The binder covers a patch of (R)-specific enoyl-CoA hydratase where a largely hydrophobic helix face lies next to a strand with exposed backbone groups, bordered by loops with several charged residues.

Target sequence: MLRRVGENEYVEEHGGDYEDFEPGMTIKHWPGRTLSEADNTWLTLLTMNQHPLHFDQAYGAQVEYGRVLVNSSITLALVSGMTVQALSARAVANLGWEKVRLKDPLFVGDTLYATSKILAKRPSKSQPNKGIVTVETLGIKSTGETVITFERSFMVLRRDYIAAQSSSSQD

Starting binder, a 68-residue minibinder: GFVIEYNGKEYYVDEEVVDEDGRPAVQLTIDVDEDDKLTSDDRFMIMLLVLMKFPDLGKAIIVDFEKR

Backbone model:
Amino acid sequence: MLRRVGENEYVEEHGGDYEDFEPGMTIKHWPGRTLSEADNTWLTLLTMNQHPLHFDQAYGAQVEYGRVLVNSSITLALVSGMTVQALSARAVANLGWEKVRLKDPLFVGDTLYATSKILAKRPSKSQPNKGIVTVETLGIKSTGETVITFERSFMVLRRDYIAAQSSSSQD
Amino acid sequence: GFVIEYNGKEYYVDEEVVDEDGRPAVQLTIDVDEDDKLTSDDRFMIMLLVLMKFPDLGKAIIVDFEKR
Repeated sequence: MLRRVGENEYVEEHGGDYEDFEPGMTIKHWPGRTLSEADNTWLTLLTMNQHPLHFDQAYGAQVEYGRVLVNSSITLALVSGMTVQALSARAVANLGWEKVRLKDPLFVGDTLYATSKILAKRPSKSQPNKGIVTVETLGIKSTGETVITFERSFMVLRRDYIAAQSSSSQD
Repeated sequence: GFVIEYNGKEYYVDEEVVDEDGRPAVQLTIDVDEDDKLTSDDRFMIMLLVLMKFPDLGKAIIVDFEKR
């Protein structure tokens, strides 16, 4: 989204304020991501968590699917990241990920997309200029299979909050 | 079950085969102490480490936390 800030000058705008989210909204995140062998290799090297199912082609040939699998941590991290620009790029806090379910395997060459549904929102009781948004996100292959689902909550500013109560607190 | 390490502390992960709508799934439950001062980002990183270490043979997986 582009917001004008001057004559022929615009800023790129990402994420949202509390008022931009309504329960029942569905967001189709774009772009998707095609998985590569490098994803598993780099993750293994960066983290030193080396299960051969994700990088040893000879080992992968002997398992049920006959191929290495994309590491499930990539699935969670990647799908979560695909939502940031539309949902939480301006969030003031992450409040958690819940009900994480990995439903189907992911392979090199698969293309992932993410969709999100706004489940609920509420003002923060302790910080009335902020609100809490709860979403359900699905990671879906281009071929239609859902590979991951989770719920996530994050805190955002309330754009239209009027600070009239704060002026009365100076007593 | 198994153990993962995060920021110098060990977390036990319980594994249980459960039925999810007529389909077998592996429930991974991460035990945390009541006194743990884990942020939401800490919990996310712990979930990533658990999924990375678990030998995911293409089965359905459920990941969650449990206080002890």

The binder's first helix lays F44, M47, L48 and L51 against a target surface that includes L76 and W97, while S40 and D41 meet target N94. The binder's fourth strand pairs with the target backbone at V100 and L102, and binder E20 and R23 form salt bridges with target R101 and D104.

All structures here are predicted, and every verdict on binding is computed from them rather than measured. Each step alters the incumbent, the best design so far, and is judged against it.

## Step 1: S40G

Our model suggests that S40G enhances recognition of the target. Binder S40, in the first helix, rests against target N94 and L95 and hydrogen bonds to the backbone from N94 to G96. Glycine gives up these contacts and makes a backbone-to-backbone hydrogen bond with N94. Removing the side chain probably lets the helix sit closer to the target strand. Although binder M52 loses its packing against target N49, S40G is carried forward.

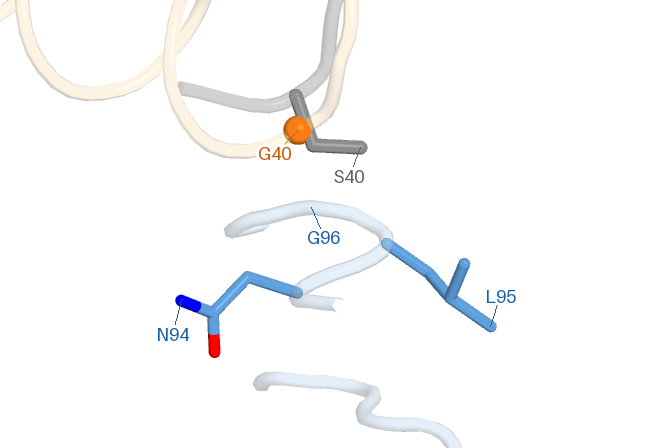
S40G beside target N94, L95 and G96; in close-ups the old side chain is gray, the new one orange and the target's residues blue. In every panel, a dashed line is a polar contact in that particular model; the text goes by what most predictions agree on, which may be fewer bonds.

## Step 2: G58L

The predicted effect of G58L on binding is detrimental. Binder G58 lies in the loop after the helix, where its backbone hydrogen bonds to target Y65. Leucine loses that bond and only grazes Y65. Glycine can adopt backbone angles that other residues find costly, and the loop may need that freedom. The incumbent stays.

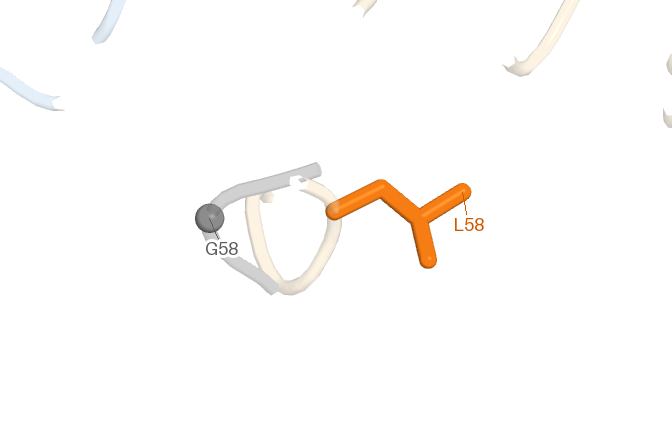
G58L, with the old binder laid onto the new pose and no target residue near enough to be drawn.

## Step 3: R43Q

The R43Q variant is predicted to be a much stronger binder than the incumbent. Binder R43, in the helix, has no lasting contact with the target, whereas glutamine hydrogen bonds to the backbone of target W97. Binder G40 gains backbone bonds to target L95 and W97, and binder F44 shifts its contact from target S80 to A77. The shorter, neutral amide seems to fit against the strand and help seat this end of the helix. The incumbent is now S40G/R43Q.

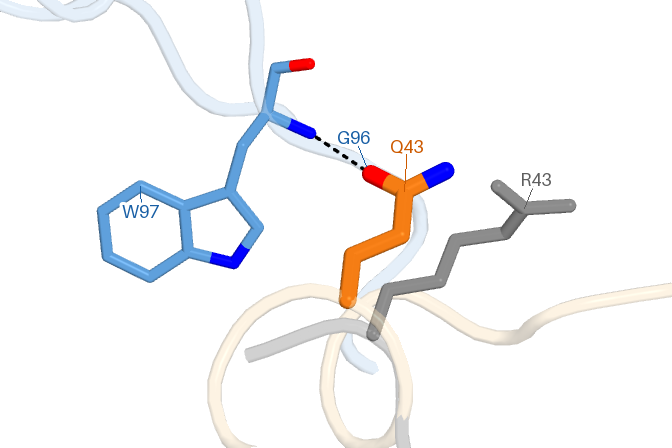
R43Q beside target G96 and W97.

## Step 4: D56H

In the model, D56H appears to impair binding. Binder D56, in the loop, hydrogen bonds to target S72; histidine instead leans against target P105. Binder G40 also loses its bond to target L95, and binder D64 its salt bridge with target R101, though binder E20 gains packing there. The ring is probably a poor substitute for a short polar group aimed at S72, and it is not kept.

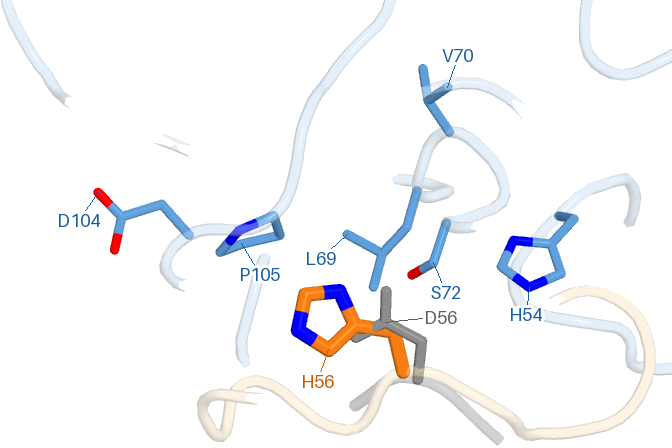
D56H among target H54, L69, V70, S72, D104 and P105.

## Step 5: P55G

Our model suggests that P55G greatly hinders recognition of the target. Binder P55 sits against target H51, which glycine hardly reaches. Binder L57 moves against H51 instead, and the same G40 and D64 contacts disappear as in step 4. Exchanging the most constrained residue for the most flexible may loosen the loop as well as remove packing surface. Proline stays.

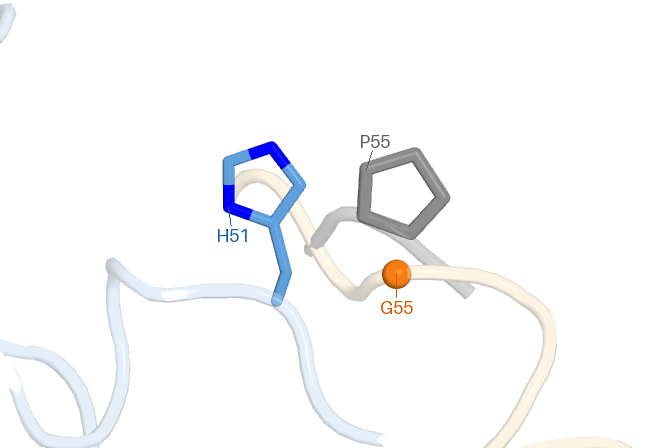
P55G beside target H51.

## Step 6: E20Q

The computed effect of E20Q on binding is about neutral. Binder E20, in the second strand, forms a salt bridge with target R101, while uncharged glutamine only brushes it. Binder D64 also pairs with R101, which may make E20's charge dispensable. The bond from binder G40 to target L95 goes too, so its loss alone is unlikely to explain steps 4 and 5. The incumbent is unchanged.

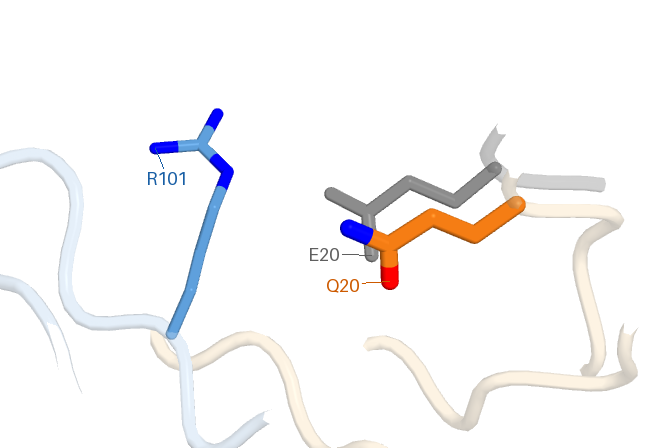
E20Q beside target R101.

## Step 7: T39I

Set against the incumbent, T39I is predicted to be a much weaker binder. Binder T39, just before the helix, has only glancing contact with target N94 and L95, and isoleucine with L95 alone. The larger changes are next door: binder G40 loses its bond to target W97, and binder D41 its packing against N94. New contacts from binder R23 to target K103 and binder F44 to target S80 do not compensate. Threonine often caps the start of a helix with its hydroxyl, so isoleucine may disturb the local geometry. T39 stays.

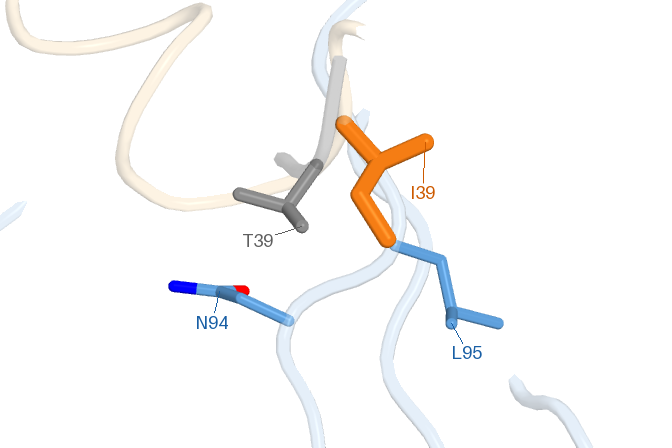
T39I beside target N94 and L95.

## Step 8: I61V

I61V appears to have essentially no effect on predicted binding. In the binder's fourth strand, both isoleucine and valine pair with the backbone of target L102 and lie against its side chain. Both are branched, hydrophobic residues suited to strands, and the extra carbon seems to add little. The incumbent keeps I61.

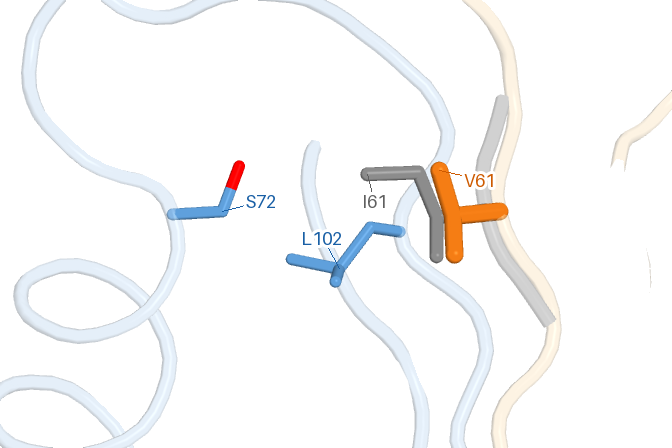
I61V beside target S72 and L102.

## Step 9: F44Y/I61T

Our model suggests that F44Y/I61T hinders recognition of the target. Binder F44 contacts target L76, A77 and W97, but tyrosine retains only W97. Threonine at binder position 61 preserves both kinds of contact with target L102, while binder G40 loses its bond to target L95. Each substitution brings a hydroxyl into a hydrophobic setting, where shedding water is costly. The lost packing points toward F44Y, but the two effects cannot be separated, and neither substitution is kept.

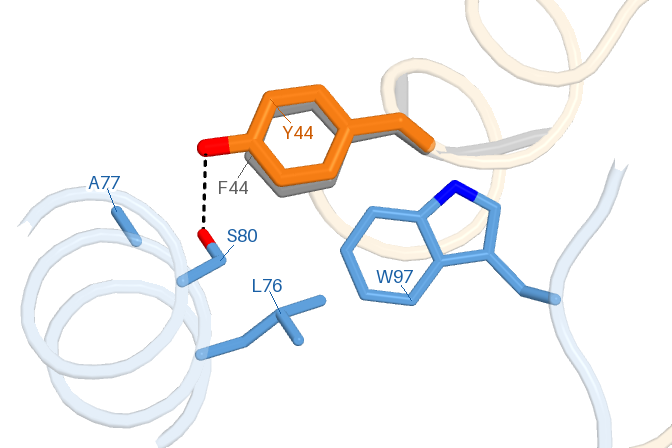
F44Y beside target L76, A77, S80 and W97.

## Step 10: L57D/V63I

The predicted effect of L57D/V63I on binding is favorable. At binder loop position 57, leucine and aspartate alike only skim target L53, Y65 and L69. At strand position 63, isoleucine keeps valine's backbone pairing and side-chain contact with target V100. The contacts therefore do not explain the gain. Aspartate may suit an exposed position, or isoleucine may fill space better, but neither can be credited alone. Both join the incumbent, now S40G/R43Q/L57D/V63I.

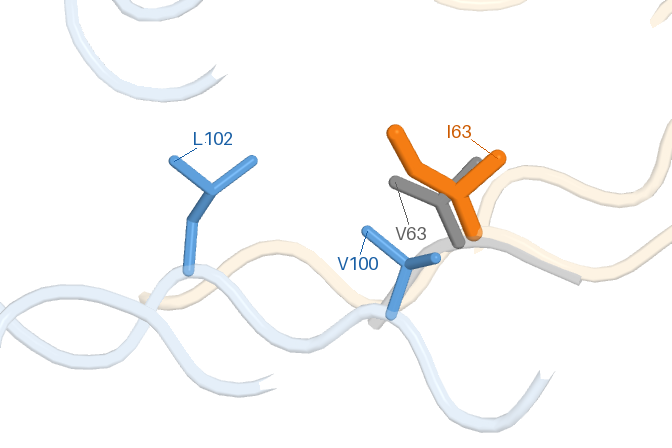
V63I beside target V100 and L102.

## Step 11: D56N

The D56N variant is predicted to bind about as well as the incumbent. Asparagine preserves the hydrogen bond from binder position 56 to target S72. Read alongside D56H, this suggests that size and hydrogen-bonding geometry matter more here than negative charge. D56 is retained.

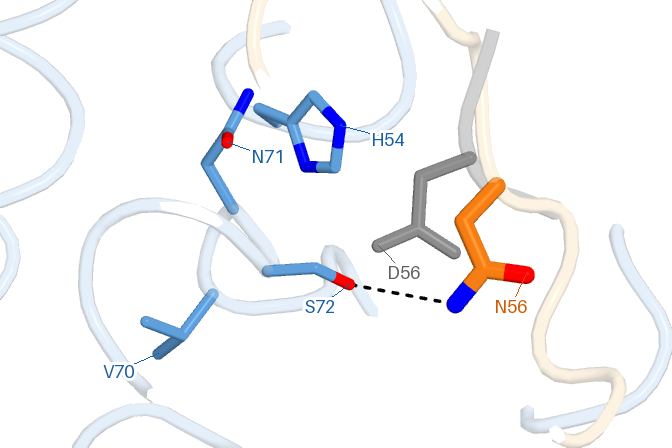
D56N beside target H54, V70, N71 and S72.

## Step 12: G58L

G58L, made this time in the newer incumbent, appears to impair modelled binding. Leucine now settles against target L53 and Y65, but the binder's backbone hydrogen bond to Y65 is again lost. The added hydrophobic contact seemingly cannot replace what glycine offers the loop, and G58 stays.

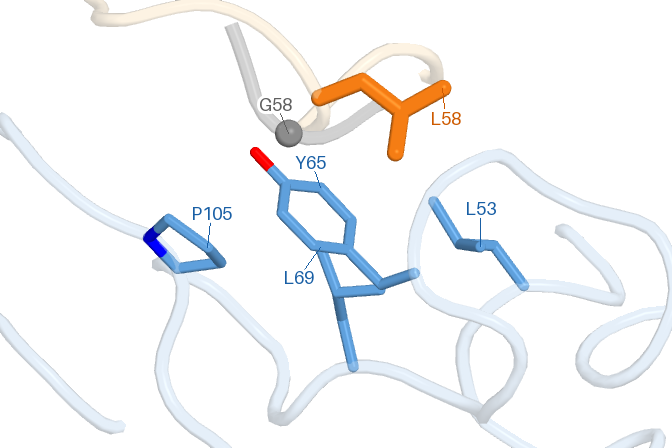
G58L among target L53, Y65, L69 and P105.

## Step 13: A60P

Our model suggests that A60P leaves recognition of the target about the same. Binder A60, just before the fourth strand, rests against target K103, while proline makes only faint contact with L102 and K103. The alanine contact probably contributes little, and the backbone seems to tolerate proline's ring. The incumbent stands.

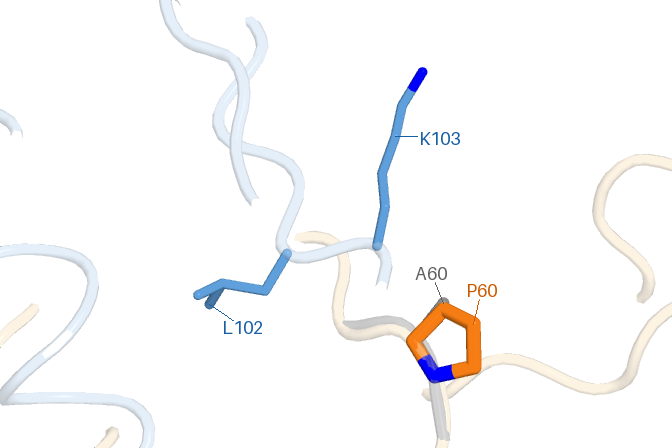
A60P beside target L102 and K103.

## Step 14: D56N/G58L

The computed effect of D56N/G58L on binding is detrimental. Binder L58 contacts target L53, Y65 and L69 but lacks the backbone bond to Y65, and binder N56 has no persistent partner in place of target S72. Since D56N alone is neutral and keeps that bond, while G58L alone is unfavorable, leucine is the likely cause, perhaps by reshaping the loop. Neither is carried forward.

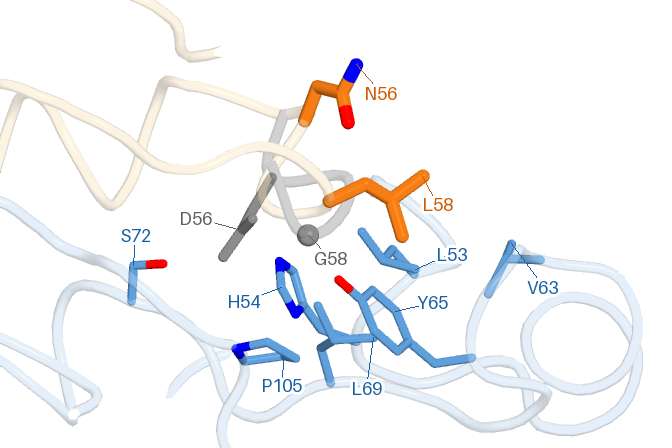
G58L and D56N among target L53, H54, V63, Y65, L69, S72 and P105.

## Step 15: F44D

Compared with the incumbent, F44D is expected to be a far weaker binder. Binder F44 spans target L76 and W97, whereas aspartate reaches only W97. A small charged group probably leaves this hydrophobic space underfilled and is costly to bury. Tyrosine also loses L76 in step 9, consistent with a preference for a fully nonpolar ring. F44 stays.

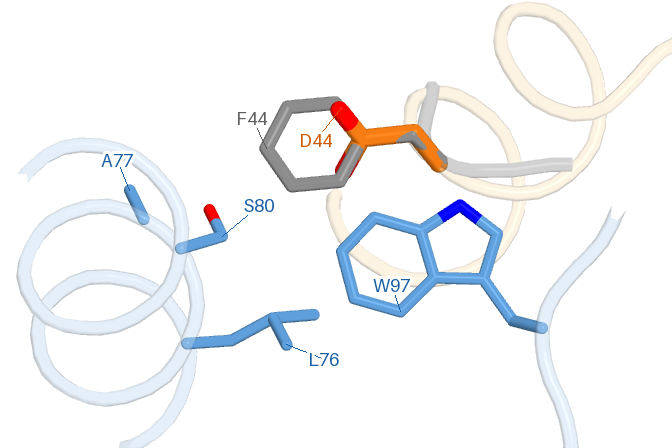
F44D beside target L76, A77, S80 and W97.

## Step 16: M47V

M47V appears to impair predicted binding severely. Binder M47 extends from the helix to target L76, W97 and V100. Valine reaches only L76, and binder A60 also loses contact with target K103. Valine is hydrophobic but probably too short to bridge these residues, and its branching suits a helix less well. M47 stays.

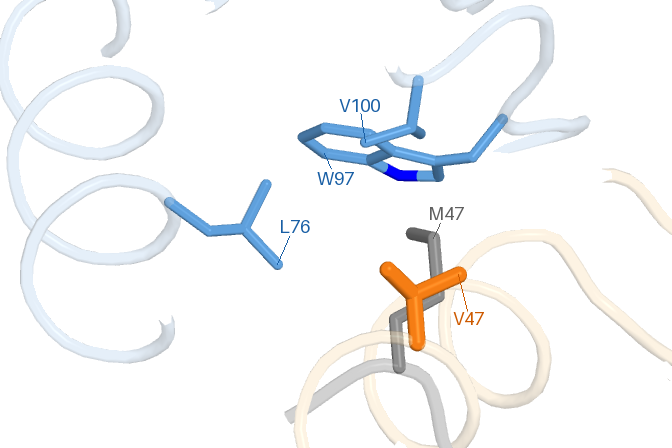
M47V beside target L76, W97 and V100.

## What the target wants

The best design overall is S40G/R43Q/L57D/V63I, from step 10. It is predicted to bind much better than the starting design, and its interface is modelled with confidence.

Final binder: GFVIEYNGKEYYVDEEVVDEDGRPAVQLTIDVDEDDKLTGDDQFMIMLLVLMKFPDDGKAIIIDFEKR

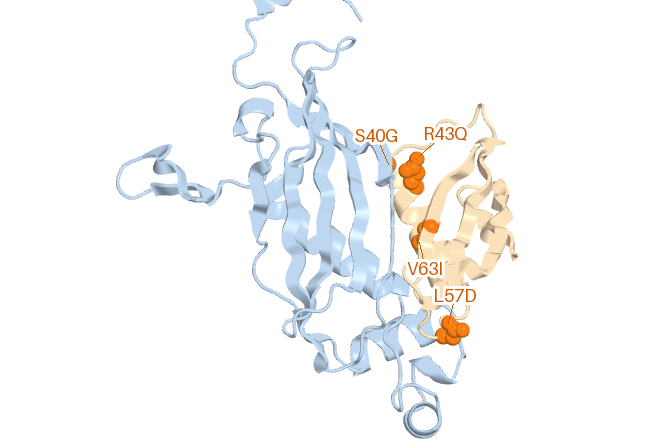
The final complex, with the target pale blue, the binder pale orange and side chains that differ from the start shown as orange spheres.

The predictions favor a hydrophobic helix face over target L76 and W97, with phenylalanine at binder position 44 and methionine's long reach at 47. Binder L48 and L51 extend that face, though neither is varied here. Against the target strand from N94 to W97, they favor close backbone hydrogen bonding, with glycine at binder position 40, glutamine at 43 and threonine kept at 39.

In the binder's loop, the model prefers proline at 55, a short polar side chain at 56 for target S72, and glycine at 58 for the backbone bond to target Y65. Binder positions 61 and 63 pair with target L102 and V100 and suit branched hydrophobic residues; isoleucine at 63 is favored together with aspartate at 57. There is some latitude at binder positions 20 and 60.

The predictions argue against putting charge at 44, shortening 47, or placing bulkier residues at 56 and 58, even when they add contacts. They also argue against glycine at 55 and isoleucine at 39, where the cost may lie in the shape of the binder's own backbone.